# Mutating a nanobody against a Devosia carrier domain

The target was a carrier domain-containing protein from an unclassified Devosia, and the sequence used may be just one domain of it. The binder was a nanobody (VHH), with three variable loops called CDR1, CDR2 and CDR3.

Target sequence: MTEAEARRLIVEALHQTARSFNNPVVSARLQAPDGDLELGELELDSLDLVEWSVEIEKRSGAALDTADLAAATRLSDVVKTVMAKAG

Starting nanobody: QVQLQESGGGLVQAGGSLRLSCAASGGERLVKTMAWFRQAPGKAREFAAGIQRRGGSADYEDSVKGRFTISRDNAKNTMYLQMNSLKPEDTAVYYCAAARFYIPTRDLLESLYTYWGKGTQVTVSS

Predicted starting complex, target first:
């Protein structure tokens, strides 16, 4: 799986959590194919982390849990973790 | 990197009071939840109190509810724990912890808290 493919799956999974990203800076960075951001900018709660991890596993086969997501600082860190676990 | 610095620990007689502080720096505006955990001698570390950046309510472990009050000064990026009516069983190392995510329940997994202070000793003598 390429970095771009992993990122696409992760962002698709994020949108599946029913979170609305009303911040235009966040929205623009998620839409850009190589955009990155710090995960604190997403304003997620712990339920969102559970839902995100489930959707990532469904799309990629990578077995992430909420601790993996909580340990990540940036979206790009999540991409690297998914690539490592899916491969 | 978010850095957390605790202060305010010490020795106090039973029935006394202490106020703990935890100052956050180095990315502090991305911290969404802060909490105090404590570890008594020979025991596992446990949640004591937590507070989110948004919303008004704090969460407390049952054994401290009504005696401890957590508060947050967002302008100073500092969390406080006012500990009243202290008991010998409150003797522990108190750790400040922080997360980049909102954690709305008091049944909190330590693994959701990414940043930890070094801890401050609270000793309550009988």
């Amino acid at each position: 799986m390429t970095e771009a493919e992993a990122r696409r799956l992760i962002v698709e999974a994020l949108h599946q959590t029913a979170r609305s990203f009303n911040n235009p800076v966040v929205s623009a960075r998620l839409q850009a194919p190589d955009g990155d951001l710090e995960l604190g900018e997403l304003e997620l709660d712990s339920l969102d982390l559970v839902e995100w991890s489930v959707e990532i596993e469904k799309r990629s086969g990578a077995a992430l849990d909420t601790a993996d997501l909580a340990a990540a600082t940036r979206l790009s860190d999540v991409v690297k973790t998914v690539m490592a676990k899916a491969g | 990197q978010v850095q957390l610095q605790e202060s305010g620990g010490g020795l106090v007689q039973a029935g006394g009071s202490l106020r703990l502080s935890c100052a956050a720096s180095g990315g502090e505006r991305l911290v969404k939840t802060m909490a105090w955990f404590r570890q008594a001698p020979g025991k596992a570390r446990e949640f004591a109190a937590g507070i989110q950046r948004r919303g008004g309510s704090a969460d407390y472990e049952d054994s401290v509810k009504g005696r401890f009050t957590i508060s947050r000064d967002n302008a100073k990026n500092t969390m406080y724990l006012q500990m009243n009516s202290l008991k010998p069983e409150d003797t522990a190392v108190y750790y400040c912890a922080a997360a980049r995510f909102y954690i709305p329940t008091r049944d909190l997994l330590e693994s959701l808290y990414t940043y930890w202070g070094k801890g401050t000793q609270v000793t309550v003598s009988s």

The site combined helices and loops, mainly from target Glu38 to Leu49 and from Thr66 to Thr73, mixing acidic side chains with leucines and alanines. Numbering is sequential along each chain, with no antibody scheme, and all mutations were in the nanobody. Every structure, gain, loss and neutral effect described here is a computational estimate, not a measurement.

## Step 1: Lys32 to Arg

Changing Lys32 to Arg in CDR1 reduced predicted binding, so the starting design stayed. The lysine had rested against target Gly40 and formed a salt bridge with target Glu43. Arginine keeps the positive charge on a larger, flatter group, but this variant could not be placed reliably, leaving no contacts to explain the loss.

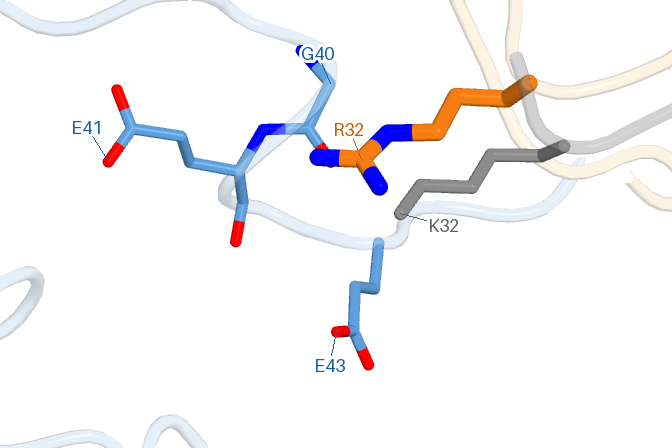
Lys32 to Arg near target Gly40, Glu41 and Glu43, with the old side chain gray, the new one orange and target residues blue. Throughout, dashed lines are the polar contacts of just the one model drawn; the text goes by what most predictions agree on, which may be fewer bonds.

## Step 2: Pro104 to Leu

With Pro104 to Leu in CDR3, predicted affinity rose. Proline had only grazed target Ser46, whereas leucine lay against target Asp45 and used its own backbone to hydrogen-bond with Ser46. Removing the proline ring frees a backbone NH and loosens the loop, which may have allowed this closer fit. Nanobody Thr114 also traded a hydrogen bond to the backbone of target Ala70 for simple packing. The variant became the best design so far.

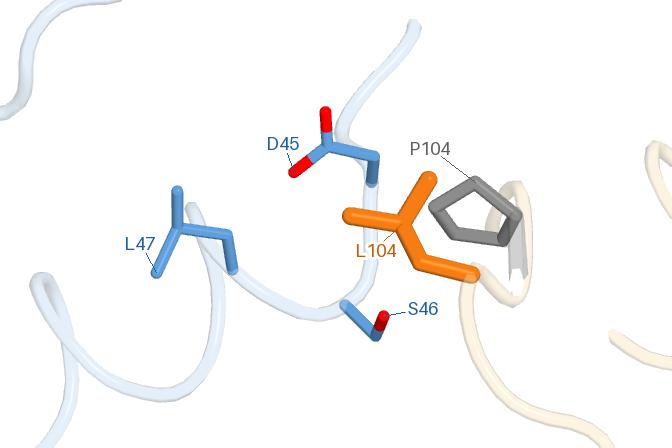
Pro104 to Leu beside target Asp45, Ser46 and Leu47.

## Step 3: Arg100 to Gln, Thr114 to Ala

Arg100 to Gln and Thr114 to Ala, both in CDR3, improved predicted binding and were carried forward. Arg100 had hydrogen-bonded to the backbone of target Ala70 and Ala72 and leaned on Thr73. The shorter, neutral glutamine bonded instead to the backbone of target Leu39 and Gly40, a natural partner for its amide. Ala114 kept only a trace of threonine's contact with target Ala70. Neither mutation could be credited alone.

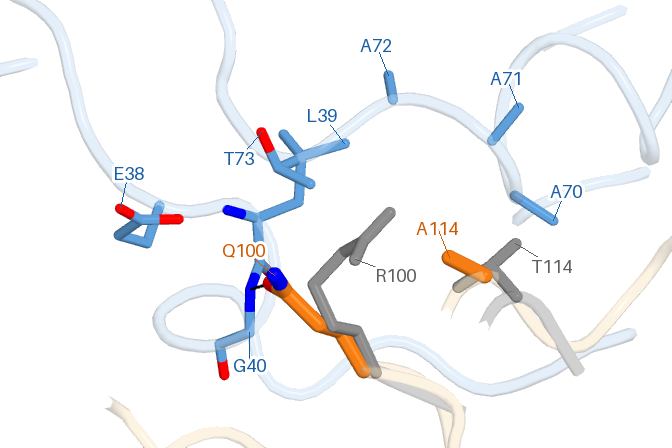
Arg100 to Gln and Thr114 to Ala, with target Glu38 to Gly40 and Ala70 to Thr73.

## Step 4: Phe101 to Met, Tyr115 to Asn

Computed binding went down sharply after Phe101 to Met and Tyr115 to Asn in CDR3, and both were discarded. Phe101 had nestled among target Leu39, Leu44, Leu49 and Ala70, while Tyr115 only brushed target Thr73. No dependable complex emerged. Flexible methionine may fill that hydrophobic patch less well than a rigid ring, although the second mutation could also have mattered.

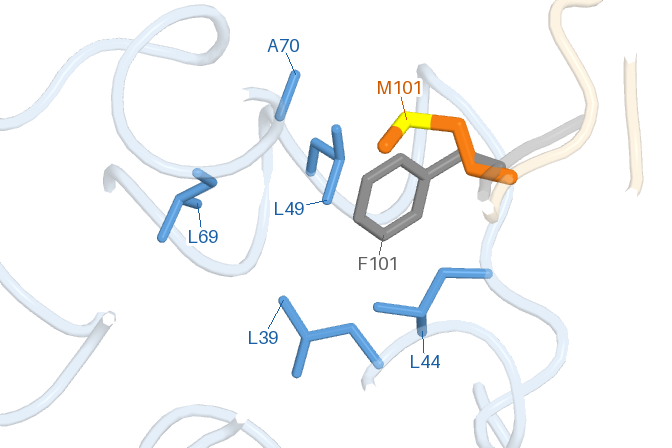
Phe101 to Met among target Leu39, Leu44, Leu49, Leu69 and Ala70.

## Step 5: Gln100 to Arg, Tyr102 to Met, Ala114 to Gly

Three CDR3 mutations, Gln100 to Arg, Tyr102 to Met and Ala114 to Gly, had a strongly negative predicted effect and were dropped. Tyr102 had lain across target Glu43 and Asp45, hydrogen-bonded to Glu43, and paired its backbone with those of target Leu44 and Ser46. The variant's position on the target was uncertain. It gave up that ring and the Gln100 amide while adding a flexible glycine, and any of these could have contributed.

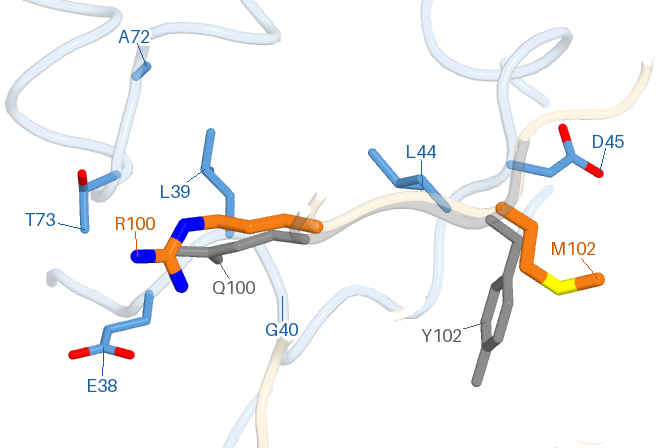
Tyr102 to Met and Gln100 to Arg, with target Glu38 to Gly40, Leu44, Asp45, Ala72 and Thr73.

## Step 6: Gln100 to Tyr, Leu112 to Phe, Ala114 to Phe

Gln100 to Tyr, Leu112 to Phe and Ala114 to Phe in CDR3 made predicted affinity fall steeply, and none was kept. Phe112 met target Ser46, Leu49 and Thr66, and Phe114 met target Ala71, where their predecessors had made only light contact. Nanobody Arg29 gained a salt bridge with target Glu38, and Leu104 reached target Leu47. Tyr100, however, lost glutamine's hydrogen bonds to the target backbone. That loss, or strain from the bulky rings, may have outweighed the added contacts.

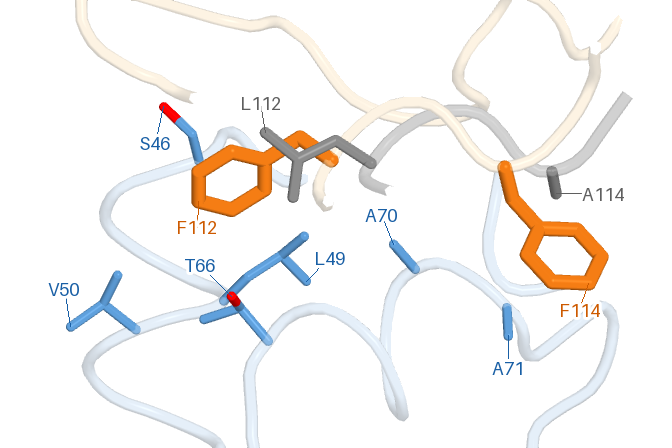
Leu112 to Phe and Ala114 to Phe, with target Ser46, Leu49, Val50, Thr66, Ala70 and Ala71.

## Step 7: Arg53 to Thr, Leu104 to Arg, Ser111 to Ala

Arg53 to Thr in CDR2, with Leu104 to Arg and Ser111 to Ala in CDR3, left predicted binding essentially unchanged, so the best design so far stood. Arg104 merely skimmed target Ser46, without leucine's hydrogen bond or its contact with target Asp45. Nanobody Lys32 and Tyr102 also lost their polar links to target Glu43. Position 53 stayed off the target and position 111 remained marginal. The contacts did not explain why these losses cost so little.

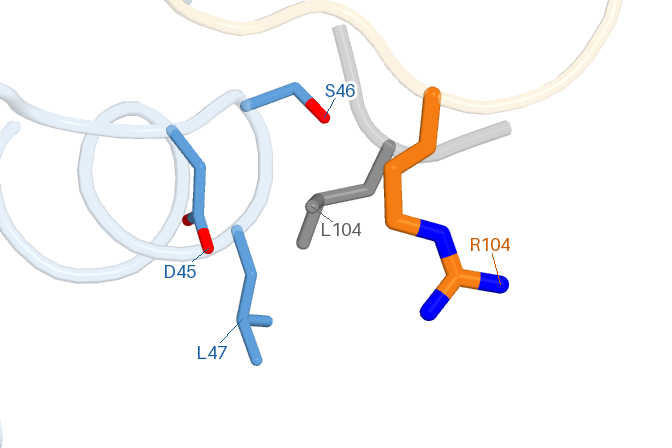
Leu104 to Arg beside target Asp45, Ser46 and Leu47.

## Step 8: Leu30 to Ile, Tyr102 to Phe

The predicted effect of Leu30 to Ile in CDR1 and Tyr102 to Phe in CDR3 was about neutral, and the pair was not adopted. Isoleucine covered target Glu38 and Gly40 as leucine had, and nanobody Leu104 gained contact with target Leu47. Phe102 lost the hydrogen bond to target Glu43 but preserved the ring contacts and backbone pairing, suggesting that the tyrosine hydroxyl was dispensable.

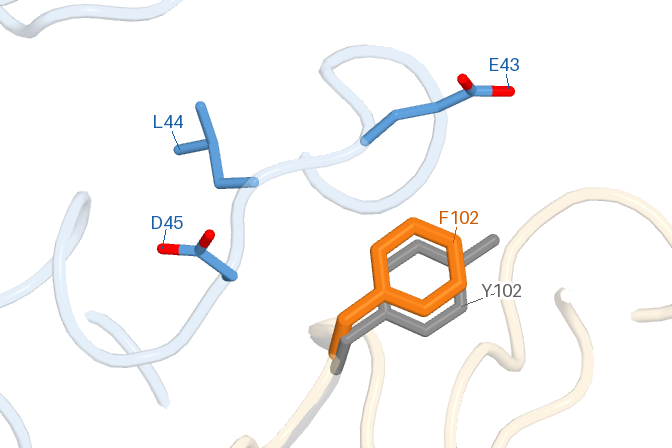
Tyr102 to Phe next to target Glu43, Leu44 and Asp45.

## Step 9: Leu30 to Ala, Arg54 to Glu

Predicted affinity decreased with Leu30 to Ala in CDR1 and Arg54 to Glu in CDR2, so neither was retained. Alanine was too short to maintain leucine's contact with target Glu38 and scarcely reached Gly40. Position 54 had no persistent partner either way, though a negative charge may be unwelcome near this acidic site. A new hydrogen bond from nanobody Gln100 to the backbone of target Thr73 evidently did not compensate.

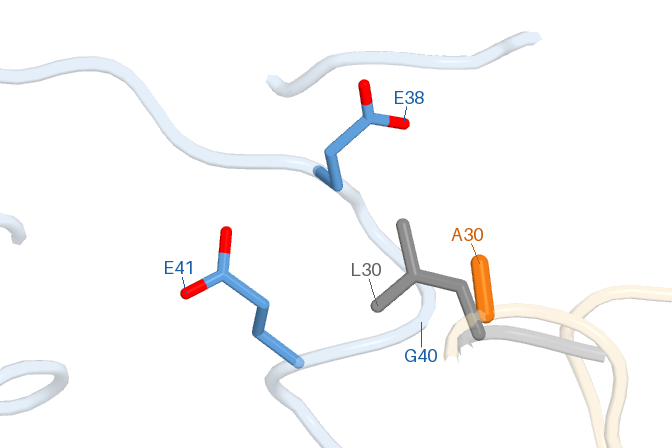
Leu30 to Ala near target Glu38, Gly40 and Glu41.

## Step 10: Phe101 to Leu, Asp107 to Ile

Phe101 to Leu and Asp107 to Ile in CDR3 greatly reduced predicted binding and were set aside. The variant had no trustworthy binding arrangement. Leucine is hydrophobic but smaller than phenylalanine, so it may have underfilled the patch around target Leu39, Leu44 and Leu49. Asp107 had made no lasting target contact, but it could have helped shape the loop.

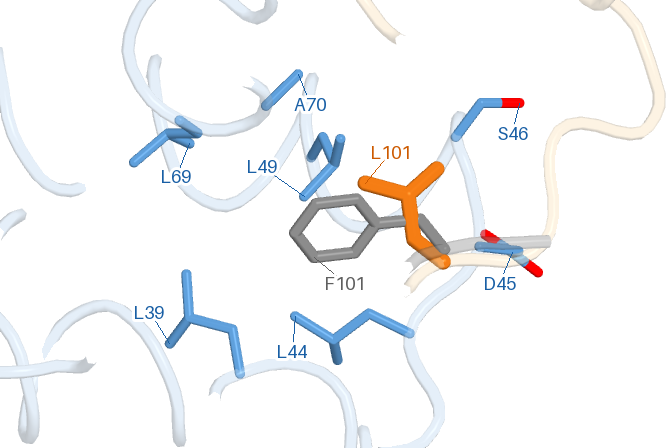
Phe101 to Leu, overlaid on the earlier design's pose, with target Leu39, Leu44 to Ser46, Leu49, Leu69 and Ala70.

## Step 11: Arg54 to Ile, Leu112 to Arg

After Arg54 to Ile in CDR2 and Leu112 to Arg in CDR3, computed binding went far down, and the best design so far remained. Arg54 had lacked a regular partner, and Leu112 had sat lightly against target Thr66 and Ala70. With no reliable complex, the cause stayed open. Arginine may have suited that uncharged surface poorly, or losing the positive charge at 54 may have mattered.

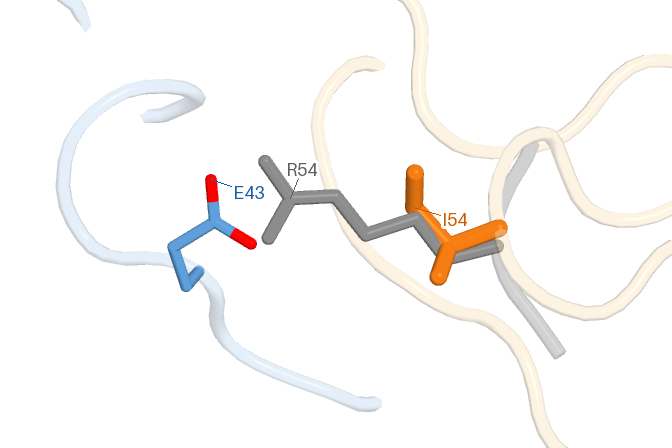
Arg54 to Ile, overlaid on the earlier design's pose, with target Glu43.

## Step 12: Leu104 to Trp, Asp107 to Ser

Leu104 to Trp and Asp107 to Ser in CDR3 brought a large decrease in predicted affinity and were not kept. Where the variant would sit was unclear. Tryptophan's broad ring may not have fitted leucine's place beside target Asp45 and Ser46. Asp107 had also been replaced in step 10, so an indirect role for it was equally plausible.

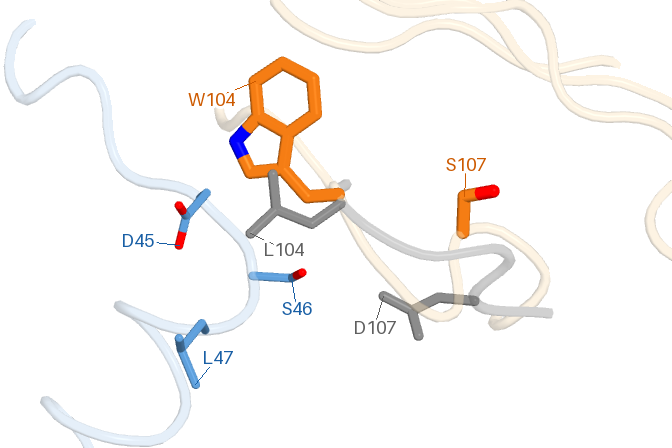
Leu104 to Trp and Asp107 to Ser, overlaid on the earlier design's pose, with target Asp45, Ser46 and Leu47.

## Step 13: Arg106 to Pro, Leu109 to Gln, Ser111 to Glu

Arg106 to Pro, Leu109 to Gln and Ser111 to Glu in CDR3 increased predicted affinity, giving a new best design so far. Position 106 stayed away from the target, Gln109 came just within reach of target Ser46, and Glu111 brushed target Ala67, much as serine had. Such faint contacts explained little. Proline might have stiffened the loop in a useful shape, but no mutation was tested separately.

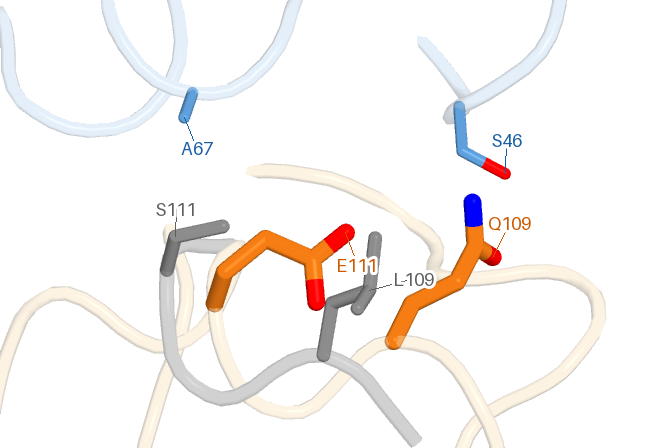
Ser111 to Glu and Leu109 to Gln, with target Ser46 and Ala67.

## Step 14: Phe101 to Tyr

On its own, Phe101 to Tyr in CDR3 had a negative predicted effect, so phenylalanine stayed. The ring still contacted target Leu39, Leu44, Leu49 and Ala70, and tyrosine added a hydrogen bond to the backbone of target Leu69. Burying a hydroxyl means stripping away its water, and in this greasy patch the new bond probably did not repay that cost.

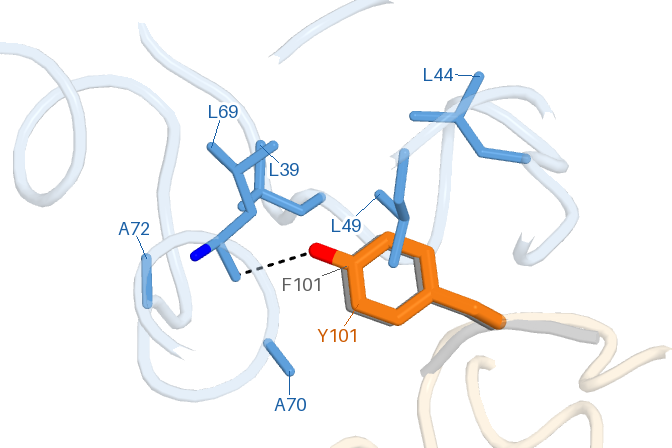
Phe101 to Tyr among target Leu39, Leu44, Leu49, Leu69, Ala70 and Ala72.

## Step 15: Tyr102 to Phe, Tyr113 to Phe

Predicted binding improved with Tyr102 to Phe and Tyr113 to Phe in CDR3, and both were carried forward. Phe102 again kept the ring contacts and backbone pairing without hydrogen-bonding to target Glu43, and nanobody Lys32 lost its salt bridge to that residue. Position 113 did not engage the target before or after. The contacts offered no reason for the gain, and since Phe102 had been part of a neutral pair in step 8, it could not be credited alone.

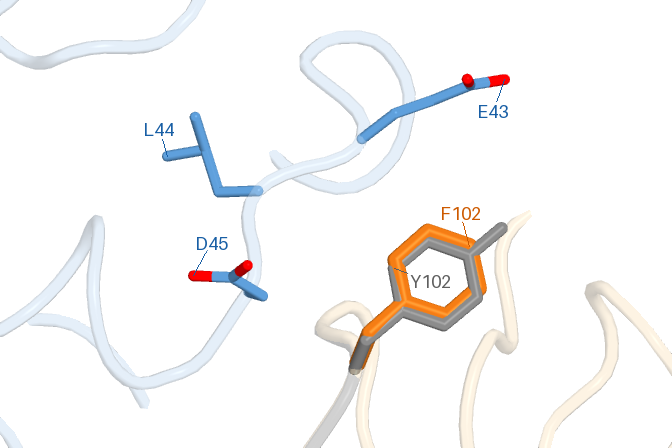
Tyr102 to Phe alongside target Glu43, Leu44 and Asp45.

## Step 16: Lys32 to Arg, Thr33 to Glu

Predicted affinity fell a long way with Lys32 to Arg and Thr33 to Glu in CDR1, and both were dropped. Lysine had rested on target Gly40 and Glu43, whereas arginine hydrogen-bonded to the Gly40 backbone. Nanobody Gln109 lost a hydrogen bond it had been making to target Ser46. Glu33, like threonine, had no stable target contact, but it may have disturbed the neighboring loops or added unhelpful negative charge.

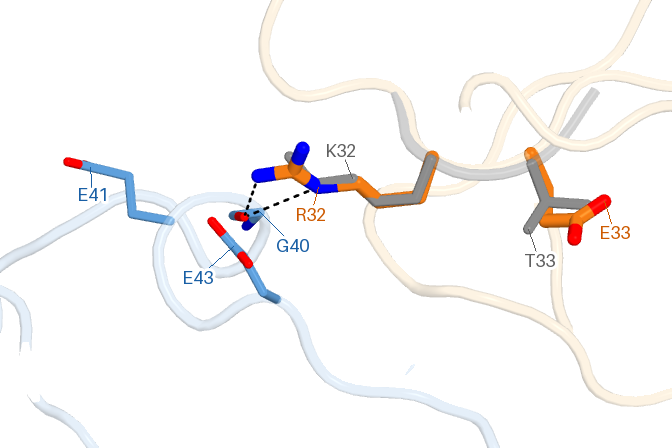
Lys32 to Arg and Thr33 to Glu, with target Gly40, Glu41 and Glu43.

## Step 17: Lys32 to Arg, Arg53 to Thr, Leu108 to Glu

Lys32 to Arg in CDR1, Arg53 to Thr in CDR2 and Leu108 to Glu in CDR3 left computed binding about level and were not adopted. Arg32 bonded to the backbone of target Gly40, and both it and nanobody Arg54 formed salt bridges with target Glu43. Nanobody Glu111 lost contact with target Ala67, while positions 53 and 108 stayed off the target. Set beside steps 1 and 16, this suggested that the effect of Arg32 depended on the surrounding sequence.

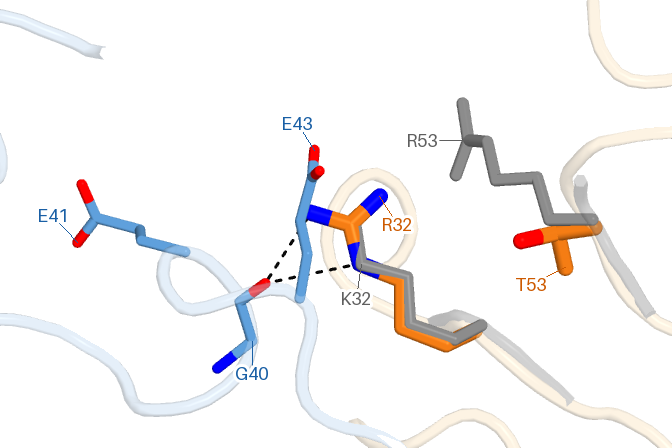
Lys32 to Arg and Arg53 to Thr, with target Gly40, Glu41 and Glu43.

## The overall best design

The design from step 15 was the best overall, with a confidently modelled interface and predicted binding greatly improved over the start. It carried Arg100 to Gln, Tyr102 to Phe, Pro104 to Leu, Arg106 to Pro, Leu109 to Gln, Ser111 to Glu, Tyr113 to Phe and Thr114 to Ala, all in CDR3.

Final nanobody: QVQLQESGGGLVQAGGSLRLSCAASGGERLVKTMAWFRQAPGKAREFAAGIQRRGGSADYEDSVKGRFTISRDNAKNTMYLQMNSLKPEDTAVYYCAAAQFFILTPDLQEELFAYWGKGTQVTVSS

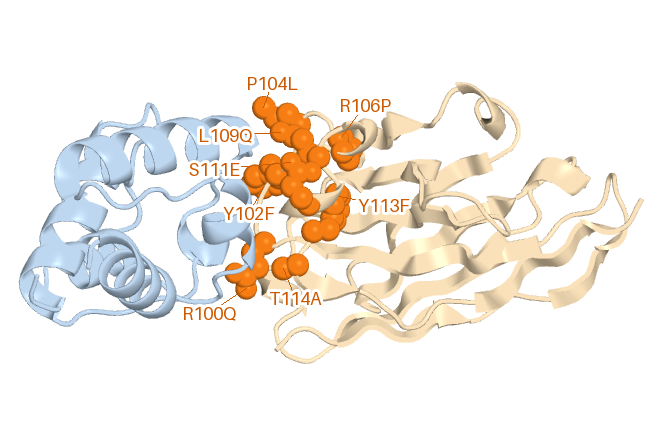
The whole final complex, with the target pale blue, the nanobody pale orange and side chains that differ from the start as orange spheres.

## What this target wants from a binder

The predictions favor an interface centered on CDR3, with Phe101 in the hydrophobic patch of target Leu39, Leu44, Leu49 and Ala70. Beside it, they favor an aromatic ring at 102 over target Glu43 and Asp45, with its backbone paired to target Leu44 and Ser46 and no need for a hydroxyl. Leucine is preferred to proline at 104, and Gln100 suits the exposed backbone around target Gly40, though it was never tested alone.

At the edges, the favored design has leucine at 30 over target Glu38 and Gly40, where isoleucine appears tolerable, and lysine at 32 beside target Glu43. Gln109 bonds to target Ser46, Glu111 meets target Ala67, and Leu112 covers target Thr66 and Ala70.

The predictions argue against tyrosine at 101 and give no reason to prefer arginine at 32. More tentatively, because these changes came in combinations, they disfavor nonaromatic residues at 101 or 102, alanine at 30, tryptophan at 104, arginine at 112, large rings at 100, 112 and 114 together, and replacing Thr33, Arg54 or Asp107. Overall they favor a close hydrophobic fit and backbone hydrogen bonds, while extra salt bridges to this acidic surface brought no consistent predicted benefit.